Student: The target is an RNA-binding protein from an unclassified Deinococcus.

Target sequence: AAAAHGFHDPHHVKPGVGEATRVFLRRRPAHLILRGENHPDTLHLLTLARQSGVPVTTQADLPYLAVATIAGGAE

Starting minibinder: SLAGRRLAERVFARMGRNLRAVKEAFPGDPATFRRHVAIMVKAFNDRPPPLPDIVVDEQGFRFTQRDGRLTVELLPQ

Computed backbone of the complex, before any changes:
Amino acid sequence: AAAAHGFHDPHHVKPGVGEATRVFLRRRPAHLILRGENHPDTLHLLTLARQSGVPVTTQADLPYLAVATIAGGAE
Amino acid sequence: SLAGRRLAERVFARMGRNLRAVKEAFPGDPATFRRHVAIMVKAFNDRPPPLPDIVVDEQGFRFTQRDGRLTVELLPQ
């Protein structure tokens, strides 16, 4: 298995409503993936994504209510 | 420190814009807005950045950082 150096991952995956929220508090994520667009615990994330131009996709079988991704770079 | 103060001001300016956006998404529904504010503040406090004790007003919100914890209040308009 390739040893990761942690500096060249083009996407960082931040699963969970809390992690996705913290991404939005500190930066603009690259993508937001939601289990559903109407879940009450993620409506703030959908609103922030639409305000910021962050692409949103819906995936009904997502094991978390929300996942945010970030482009590469330190964080 | 001065660097810590500048960081706190940037963080809370961004958070203020985010909270304002959520507030505008739920006009006339303060309970839903407060619930979402609580989710965002909890997310912040679960893994807080290393900020100094400070009070910052942004976007009609007061951010009070004290003893490693953030509290947020909506200021009167």
């Amino acid at each position: 298995a390739a040893a990761a150096h942690g500096f060249h991952d083009p996407h960082h995956v931040k699963p969970g409503v809390g992690e996705a929220t913290r991404v939005f508090l500190r930066r603009r994520p690259a993508h937001l993936i939601l289990r559903g667009e109407n879940h009450p615990d993620t409506l703030h994330l959908l609103t922030l994504a639409r305000q910021s131009g962050v692409p949103v996709t819906t995936q009904a079988d997502l094991p978390y209510l929300a996942v945010a991704t970030i482009a590469g770079g330190a964080e | 420190s001065l660097a810590g103060r500048r960081l706190a001001e940037r963080v809370f300016a961004r958070m203020g814009r985010n909270l304002r956006a959520v507030k505008e998404a739920f006009p006339g529904d303060p309970a839903t807005f407060r619930r979402h504010v609580a989710i965002m503040v909890k997310a912040f406090n679960d893994r807080p950045p290393p900020l100094p004790d400070i009070v910052v007003d942004e976007q009609g919100f007061r951010f009070t950082q004290r003893d490693g914890r953030l509290t947020v209040e909506l200021l009167p308009q």

Tutor: All structures and binding effects discussed here are computed, not measured.

Student: What does E24L do in the binder's first helix?

Tutor: It ranks worse than the starting design, which remains the incumbent. Neither Glu24 nor the leucine keeps a steady contact with the target. Binder Arg47 gains a backbone hydrogen bond to target Arg26, but the contacts don't explain the decline.

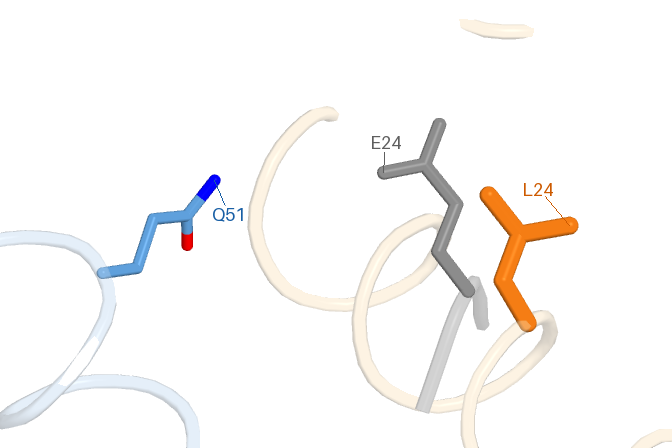
E24L near target Gln51, with the old side chain in gray, the new one in orange and the target in blue. These views use one predicted model apiece and draw its polar contacts as dashes; the text counts only contacts that most of the models share.

Student: And A25V, next door?

Tutor: The calculation disfavors it. Alanine and valine both just graze target Thr47, and the same Arg47 backbone bond appears, so the cause is unclear.

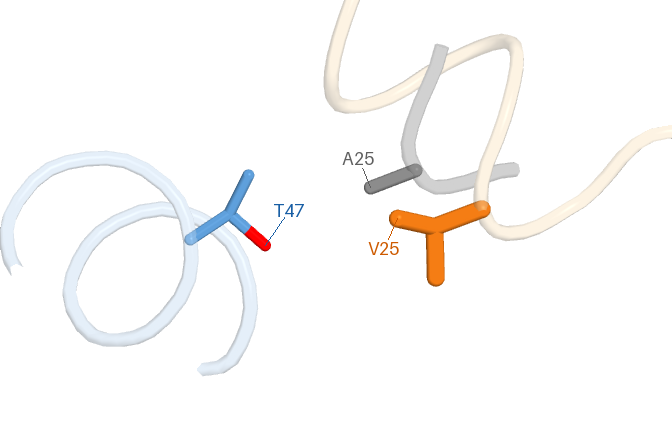
A25V beside target Thr47.

Student: How does R35E fare in the second helix?

Tutor: It is predicted to bind more weakly. Binder Arg35 forms a salt bridge with target Asp41, whereas glutamate finds no lasting partner, probably because two negative charges repel. Binder Phe26 and His36 pick up target Thr47, but binder Ala43 loses target Gly18.

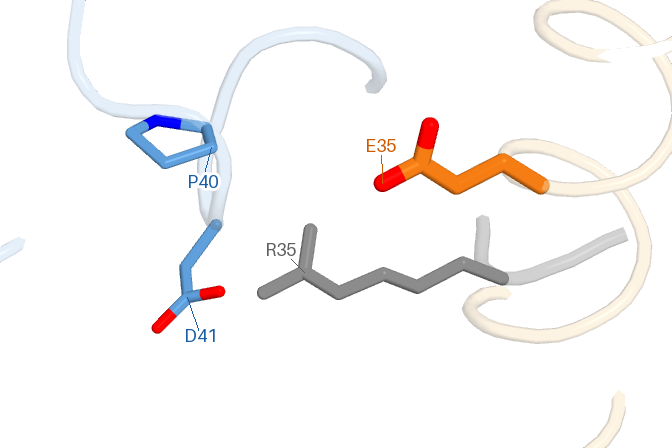
R35E with target Pro40 and Asp41.

Student: What about the same charge reversal in the first helix, R14E?

Tutor: That underperforms in silico. Binder Arg14 hydrogen-bonds to the backbone of target Phe24 and lies against Leu25, Arg26 and Arg27. The variant cannot be placed reliably, so its contacts are unknown. Glutamate cannot donate that bond, and may also be too short.

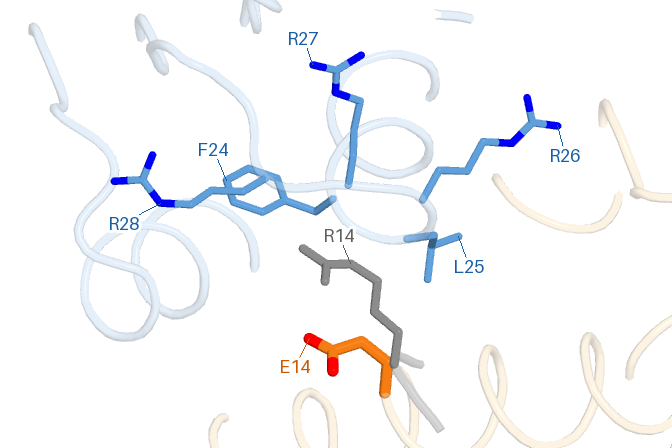
R14E beside the target stretch from Phe24 to Arg28.

Student: What happens with A43G in the second helix?

Tutor: It ranks far worse. Binder Ala43 nestles against target Gly18 and Thr21, and its backbone hydrogen-bonds to target Arg22. With glycine, no dependable binding arrangement emerges. Removing the methyl group plausibly costs both a close fit and some helix stability.

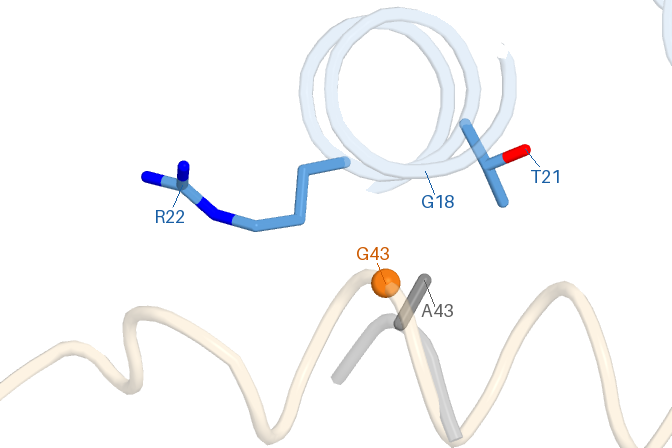
A43G with target Gly18, Thr21 and Arg22.

Student: And N18Y in the first helix?

Tutor: By the model, it is less likely to bind. Binder Asn18 hydrogen-bonds to the backbone of target Phe24 and touches Leu48. Tyrosine rests against target His44, Thr47 and Leu48 but gives up that bond, while binder Ala43 loses target Gly18. Broader contact apparently cannot replace a well-placed polar group.

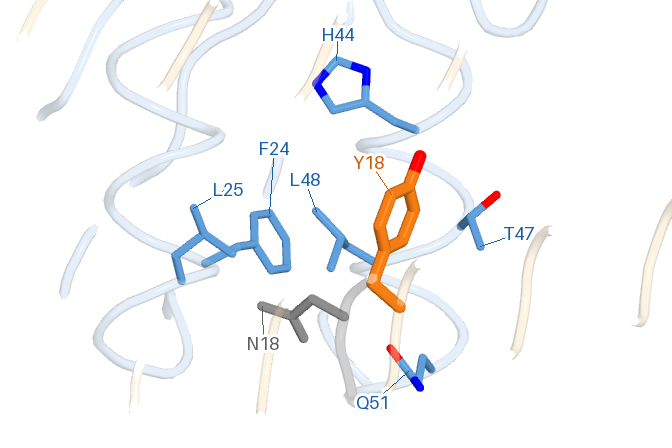
N18Y among target Phe24, His44, Thr47 and Leu48.

Student: What does D46S do at the end of the second helix?

Tutor: It ranks worse. Binder Asp46 only brushes target Arg22, and the serine variant's placement is uncertain. A negative charge near that arginine may help, but so faint a contact leaves the question open.

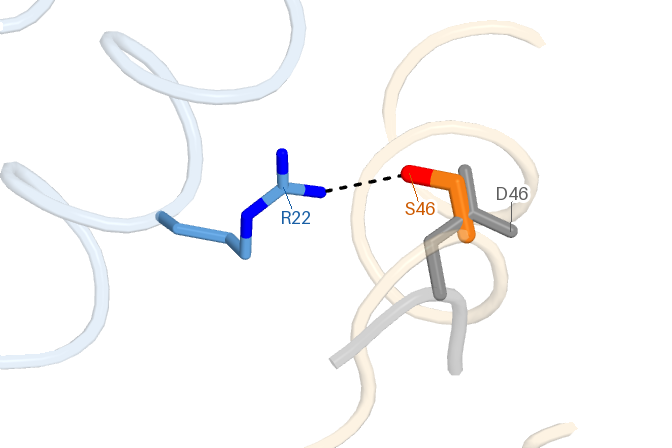
D46S near target Arg22.

Student: How about R47M in the following loop?

Tutor: The calculation disfavors it. Binder Arg47 forms a salt bridge with target Glu19, though it also lies against the like-charged target Arg22. Methionine hardly reaches either, and binder Ala43 loses target Gly18. It seems to relieve the repulsion without replacing the attraction.

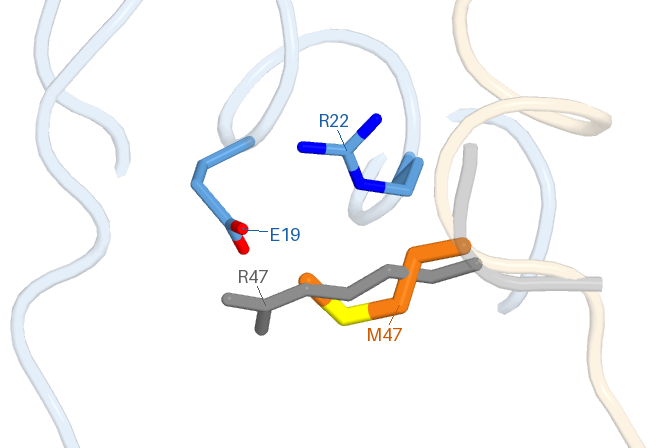
R47M with target Glu19 and Arg22.

Student: And R47D at the same position?

Tutor: This one ranks better and becomes the incumbent. Binder Asp47 gives up the bridge to target Glu19 but stays against Arg22, and adds both a salt bridge and a backbone hydrogen bond to target Arg26. Taken with the methionine result, this suggests that complementing the target's arginines matters more than simply removing a positive charge.

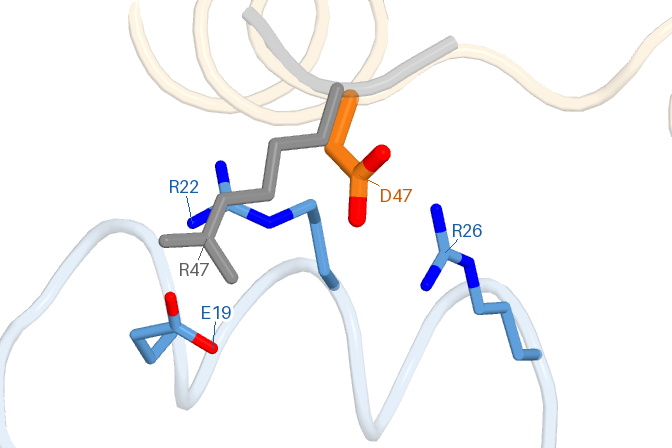
R47D with target Glu19, Arg22 and Arg26.

Student: With Asp47 carried forward, what does A43Q do?

Tutor: It is strongly disfavored by the calculation. Alanine fits against target Gly18 and Thr21, whereas the glutamine variant has no trustworthy placement. The helices probably approach too closely here to admit a long side chain.

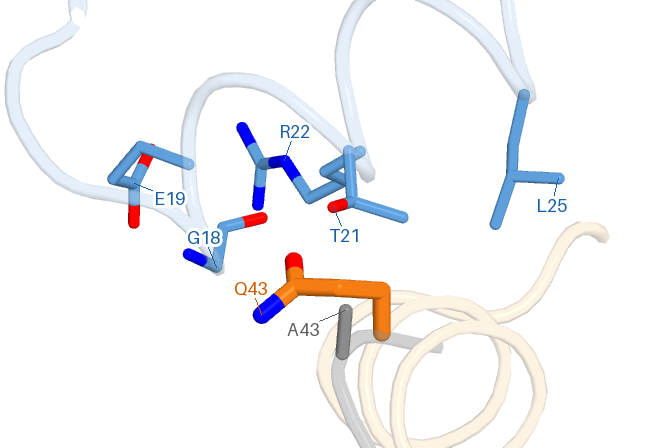
A43Q with target Gly18, Thr21, Arg22 and Leu25.

Student: And R14K?

Tutor: Weaker binding is predicted. In the incumbent, binder Arg14 hydrogen-bonds to the backbone of target Phe24, Leu25 and Arg27. Lysine merely leans on Leu25. Contacts also shift elsewhere, with binder Val22 trading target Leu48 for Thr47. Since lysine keeps the charge, the likely requirement is arginine's broad array of hydrogen-bond donors, which glutamate lacks too.

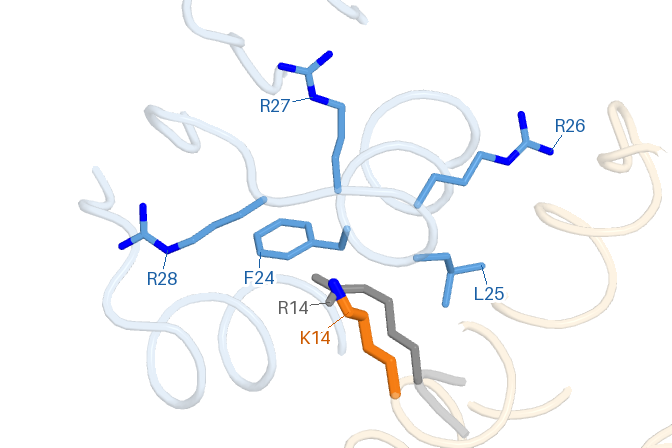
R14K beside the target stretch from Phe24 to Arg28.

Student: How does A43G fare with Asp47 present?

Tutor: It ranks far worse than the incumbent. The methyl group that meets target Gly18 and Thr21 is gone, and again the model cannot settle on how the binder sits.

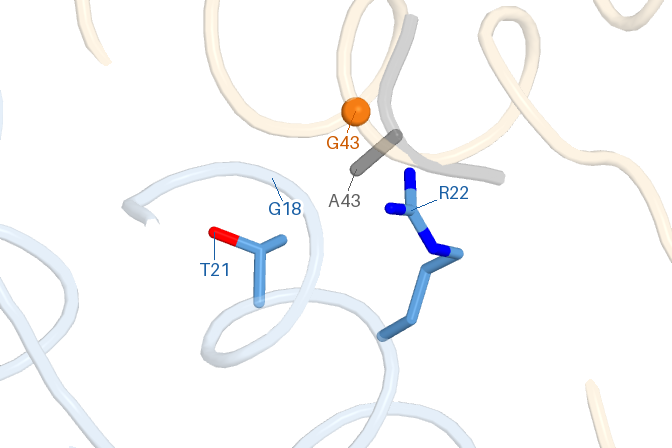
A43G beside target Gly18, Thr21 and Arg22.

Student: What about A25V on this incumbent?

Tutor: In this round it underperforms in silico by a wide margin. Binder Ala25 now rests on target Thr47, which valine only skims. Binder Arg14 also loses its hold on target Arg27, and binder Val22 moves from target Leu48 to Thr47. The branched side chain may nudge the first helix out of position.

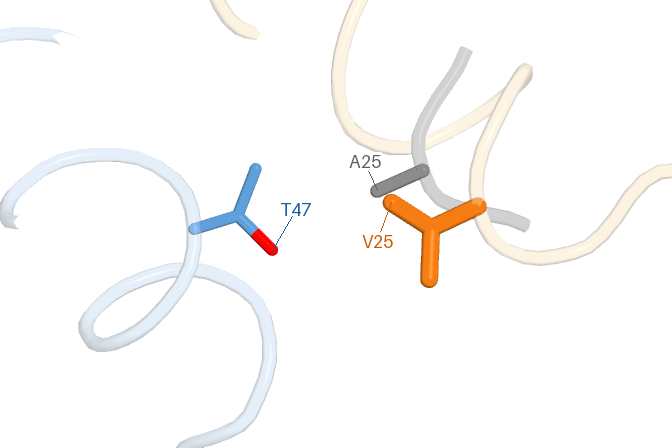
A25V near target Thr47.

Student: What does M15F do in that helix?

Tutor: It is predicted to bind more tightly, so Phe15 joins Asp47 in the incumbent. Both methionine and phenylalanine lie against target Leu25. A rigid ring may cover that leucine better than a flexible chain, though the contacts themselves show no difference.

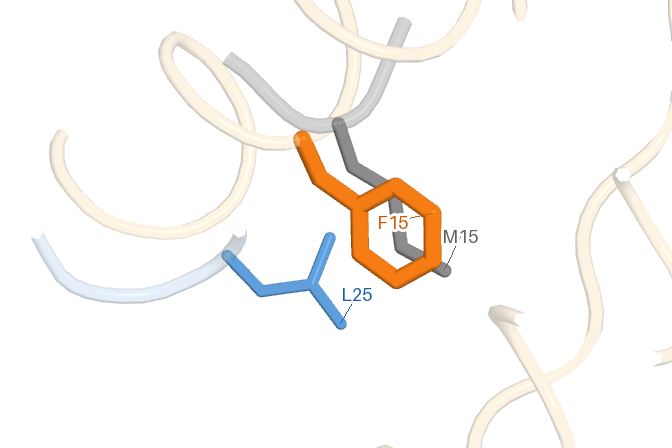
M15F beside target Leu25.

Student: And A43G, with Phe15 in place?

Tutor: By the model, it is far less likely to bind. This time the complex can be read: glycine keeps the backbone bond to target Arg22 but loses Gly18 and Thr21, and binder Asp47 loses its salt bridge to target Arg26. That supports the idea that alanine's methyl group helps seat this region.

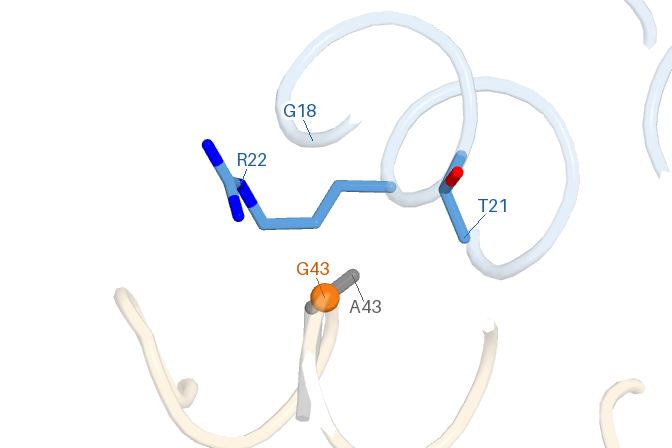
A43G near target Gly18, Thr21 and Arg22.

Student: What happens with H36Q in the second helix?

Tutor: The calculation favors it, and Gln36 is carried forward. Like histidine, glutamine sits against target Leu43 and His44. Its flexible, polar side chain might fit there more easily, but no new contact accounts for the gain.

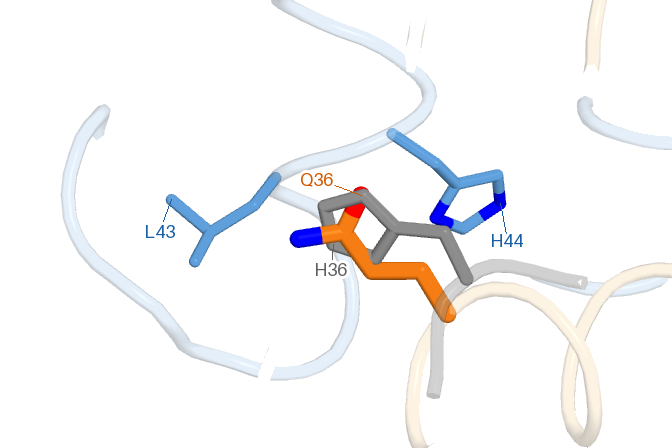
H36Q with target Leu43 and His44.

Student: How about F26W, in the loop between the helices?

Tutor: It ranks about the same, so the incumbent keeps Phe26. Either ring touches target Leu43, and the larger one finds no additional partner.

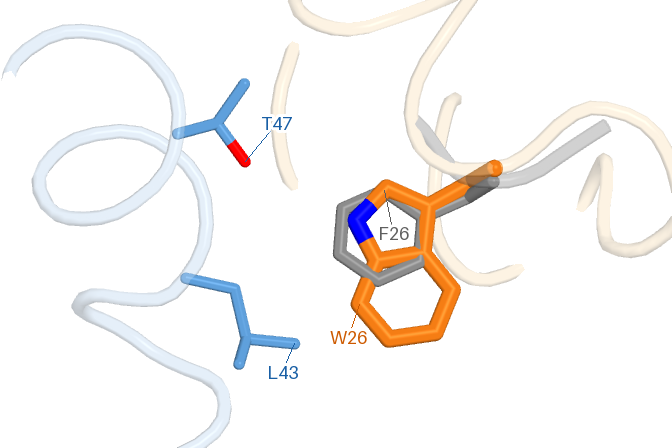
F26W with target Leu43 and Thr47.

Student: And V22L in the first helix?

Tutor: Predicted binding is essentially unchanged, and Val22 stays. Leucine keeps valine's contacts with target His44 and Leu48 and adds Thr47. Binder Ala21 gains a backbone bond to target Gln51, and binder Met40 reaches target Leu25 and Leu48. However, binder Ala25 loses target Thr47 and binder Arg35 loses target Pro40, so the changes may cancel.

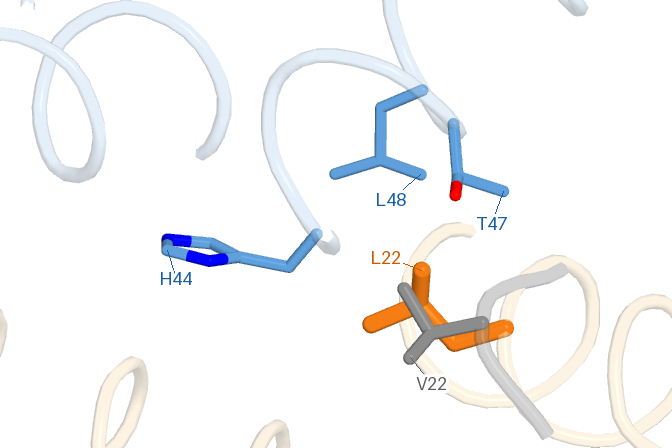
V22L among target His44, Thr47 and Leu48.

Student: What does R35H do?

Tutor: It performs about equally in silico, and the incumbent retains Arg35. Histidine still rests on target Pro40 and replaces the salt bridge to Asp41 with a hydrogen bond, while binder Gln36 loses target Leu43. Considering glutamate's result, this position seems to need a partner for Asp41, though not necessarily a charged one.

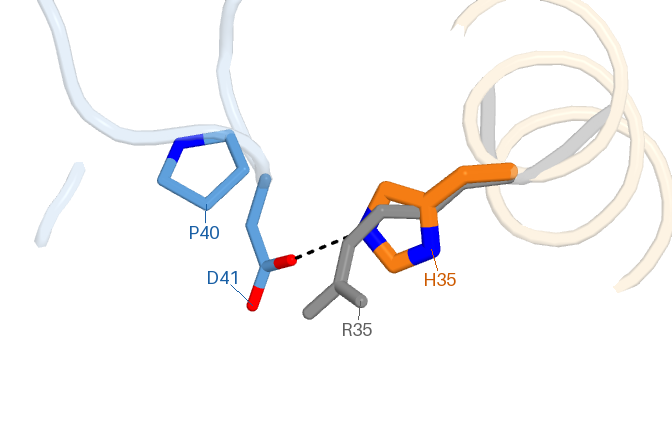
R35H with target Pro40 and Asp41.

Student: Which design comes out best overall?

Tutor: The one carrying M15F+H36Q+R47D. It ranks far better than the start, and its interface is predicted with confidence.

Final minibinder: SLAGRRLAERVFARFGRNLRAVKEAFPGDPATFRRQVAIMVKAFNDDPPPLPDIVVDEQGFRFTQRDGRLTVELLPQ

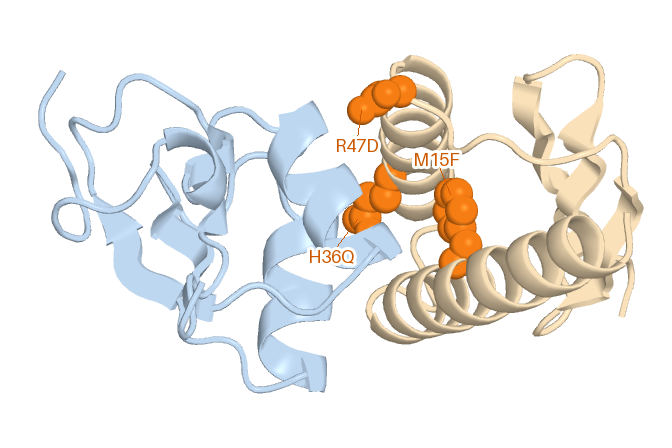
The final complex, with the target in pale blue, the binder in pale orange and the side chains of M15F+H36Q+R47D as orange spheres.

Student: What does this target want from a binder?

Tutor: The predictions favor hydrogen-bond donors facing the target backbone from Phe24 to Arg27, namely binder Arg14 and Asn18. They favor hydrophobic cover for target Leu25, supplied by binder Phe15 and Phe44, and alanine at binder positions 25 and 43, where the fit appears close. Binder position 47 does best with aspartate facing target Arg22 and Arg26, and position 35 with arginine or histidine facing target Asp41. Glutamine is preferred to histidine at binder position 36, against target Leu43 and His44. Binder Ile39 and Met40 also meet that histidine, though they, like Phe44, are untested.

Extra bulk at binder positions 22 and 26 is tolerated without predicted benefit. The calculations argue against glutamate or lysine at 14, tyrosine at 18, leucine at 24, valine at 25, glutamate at 35, serine at 46 and methionine at 47, and most consistently against shrinking or enlarging Ala43.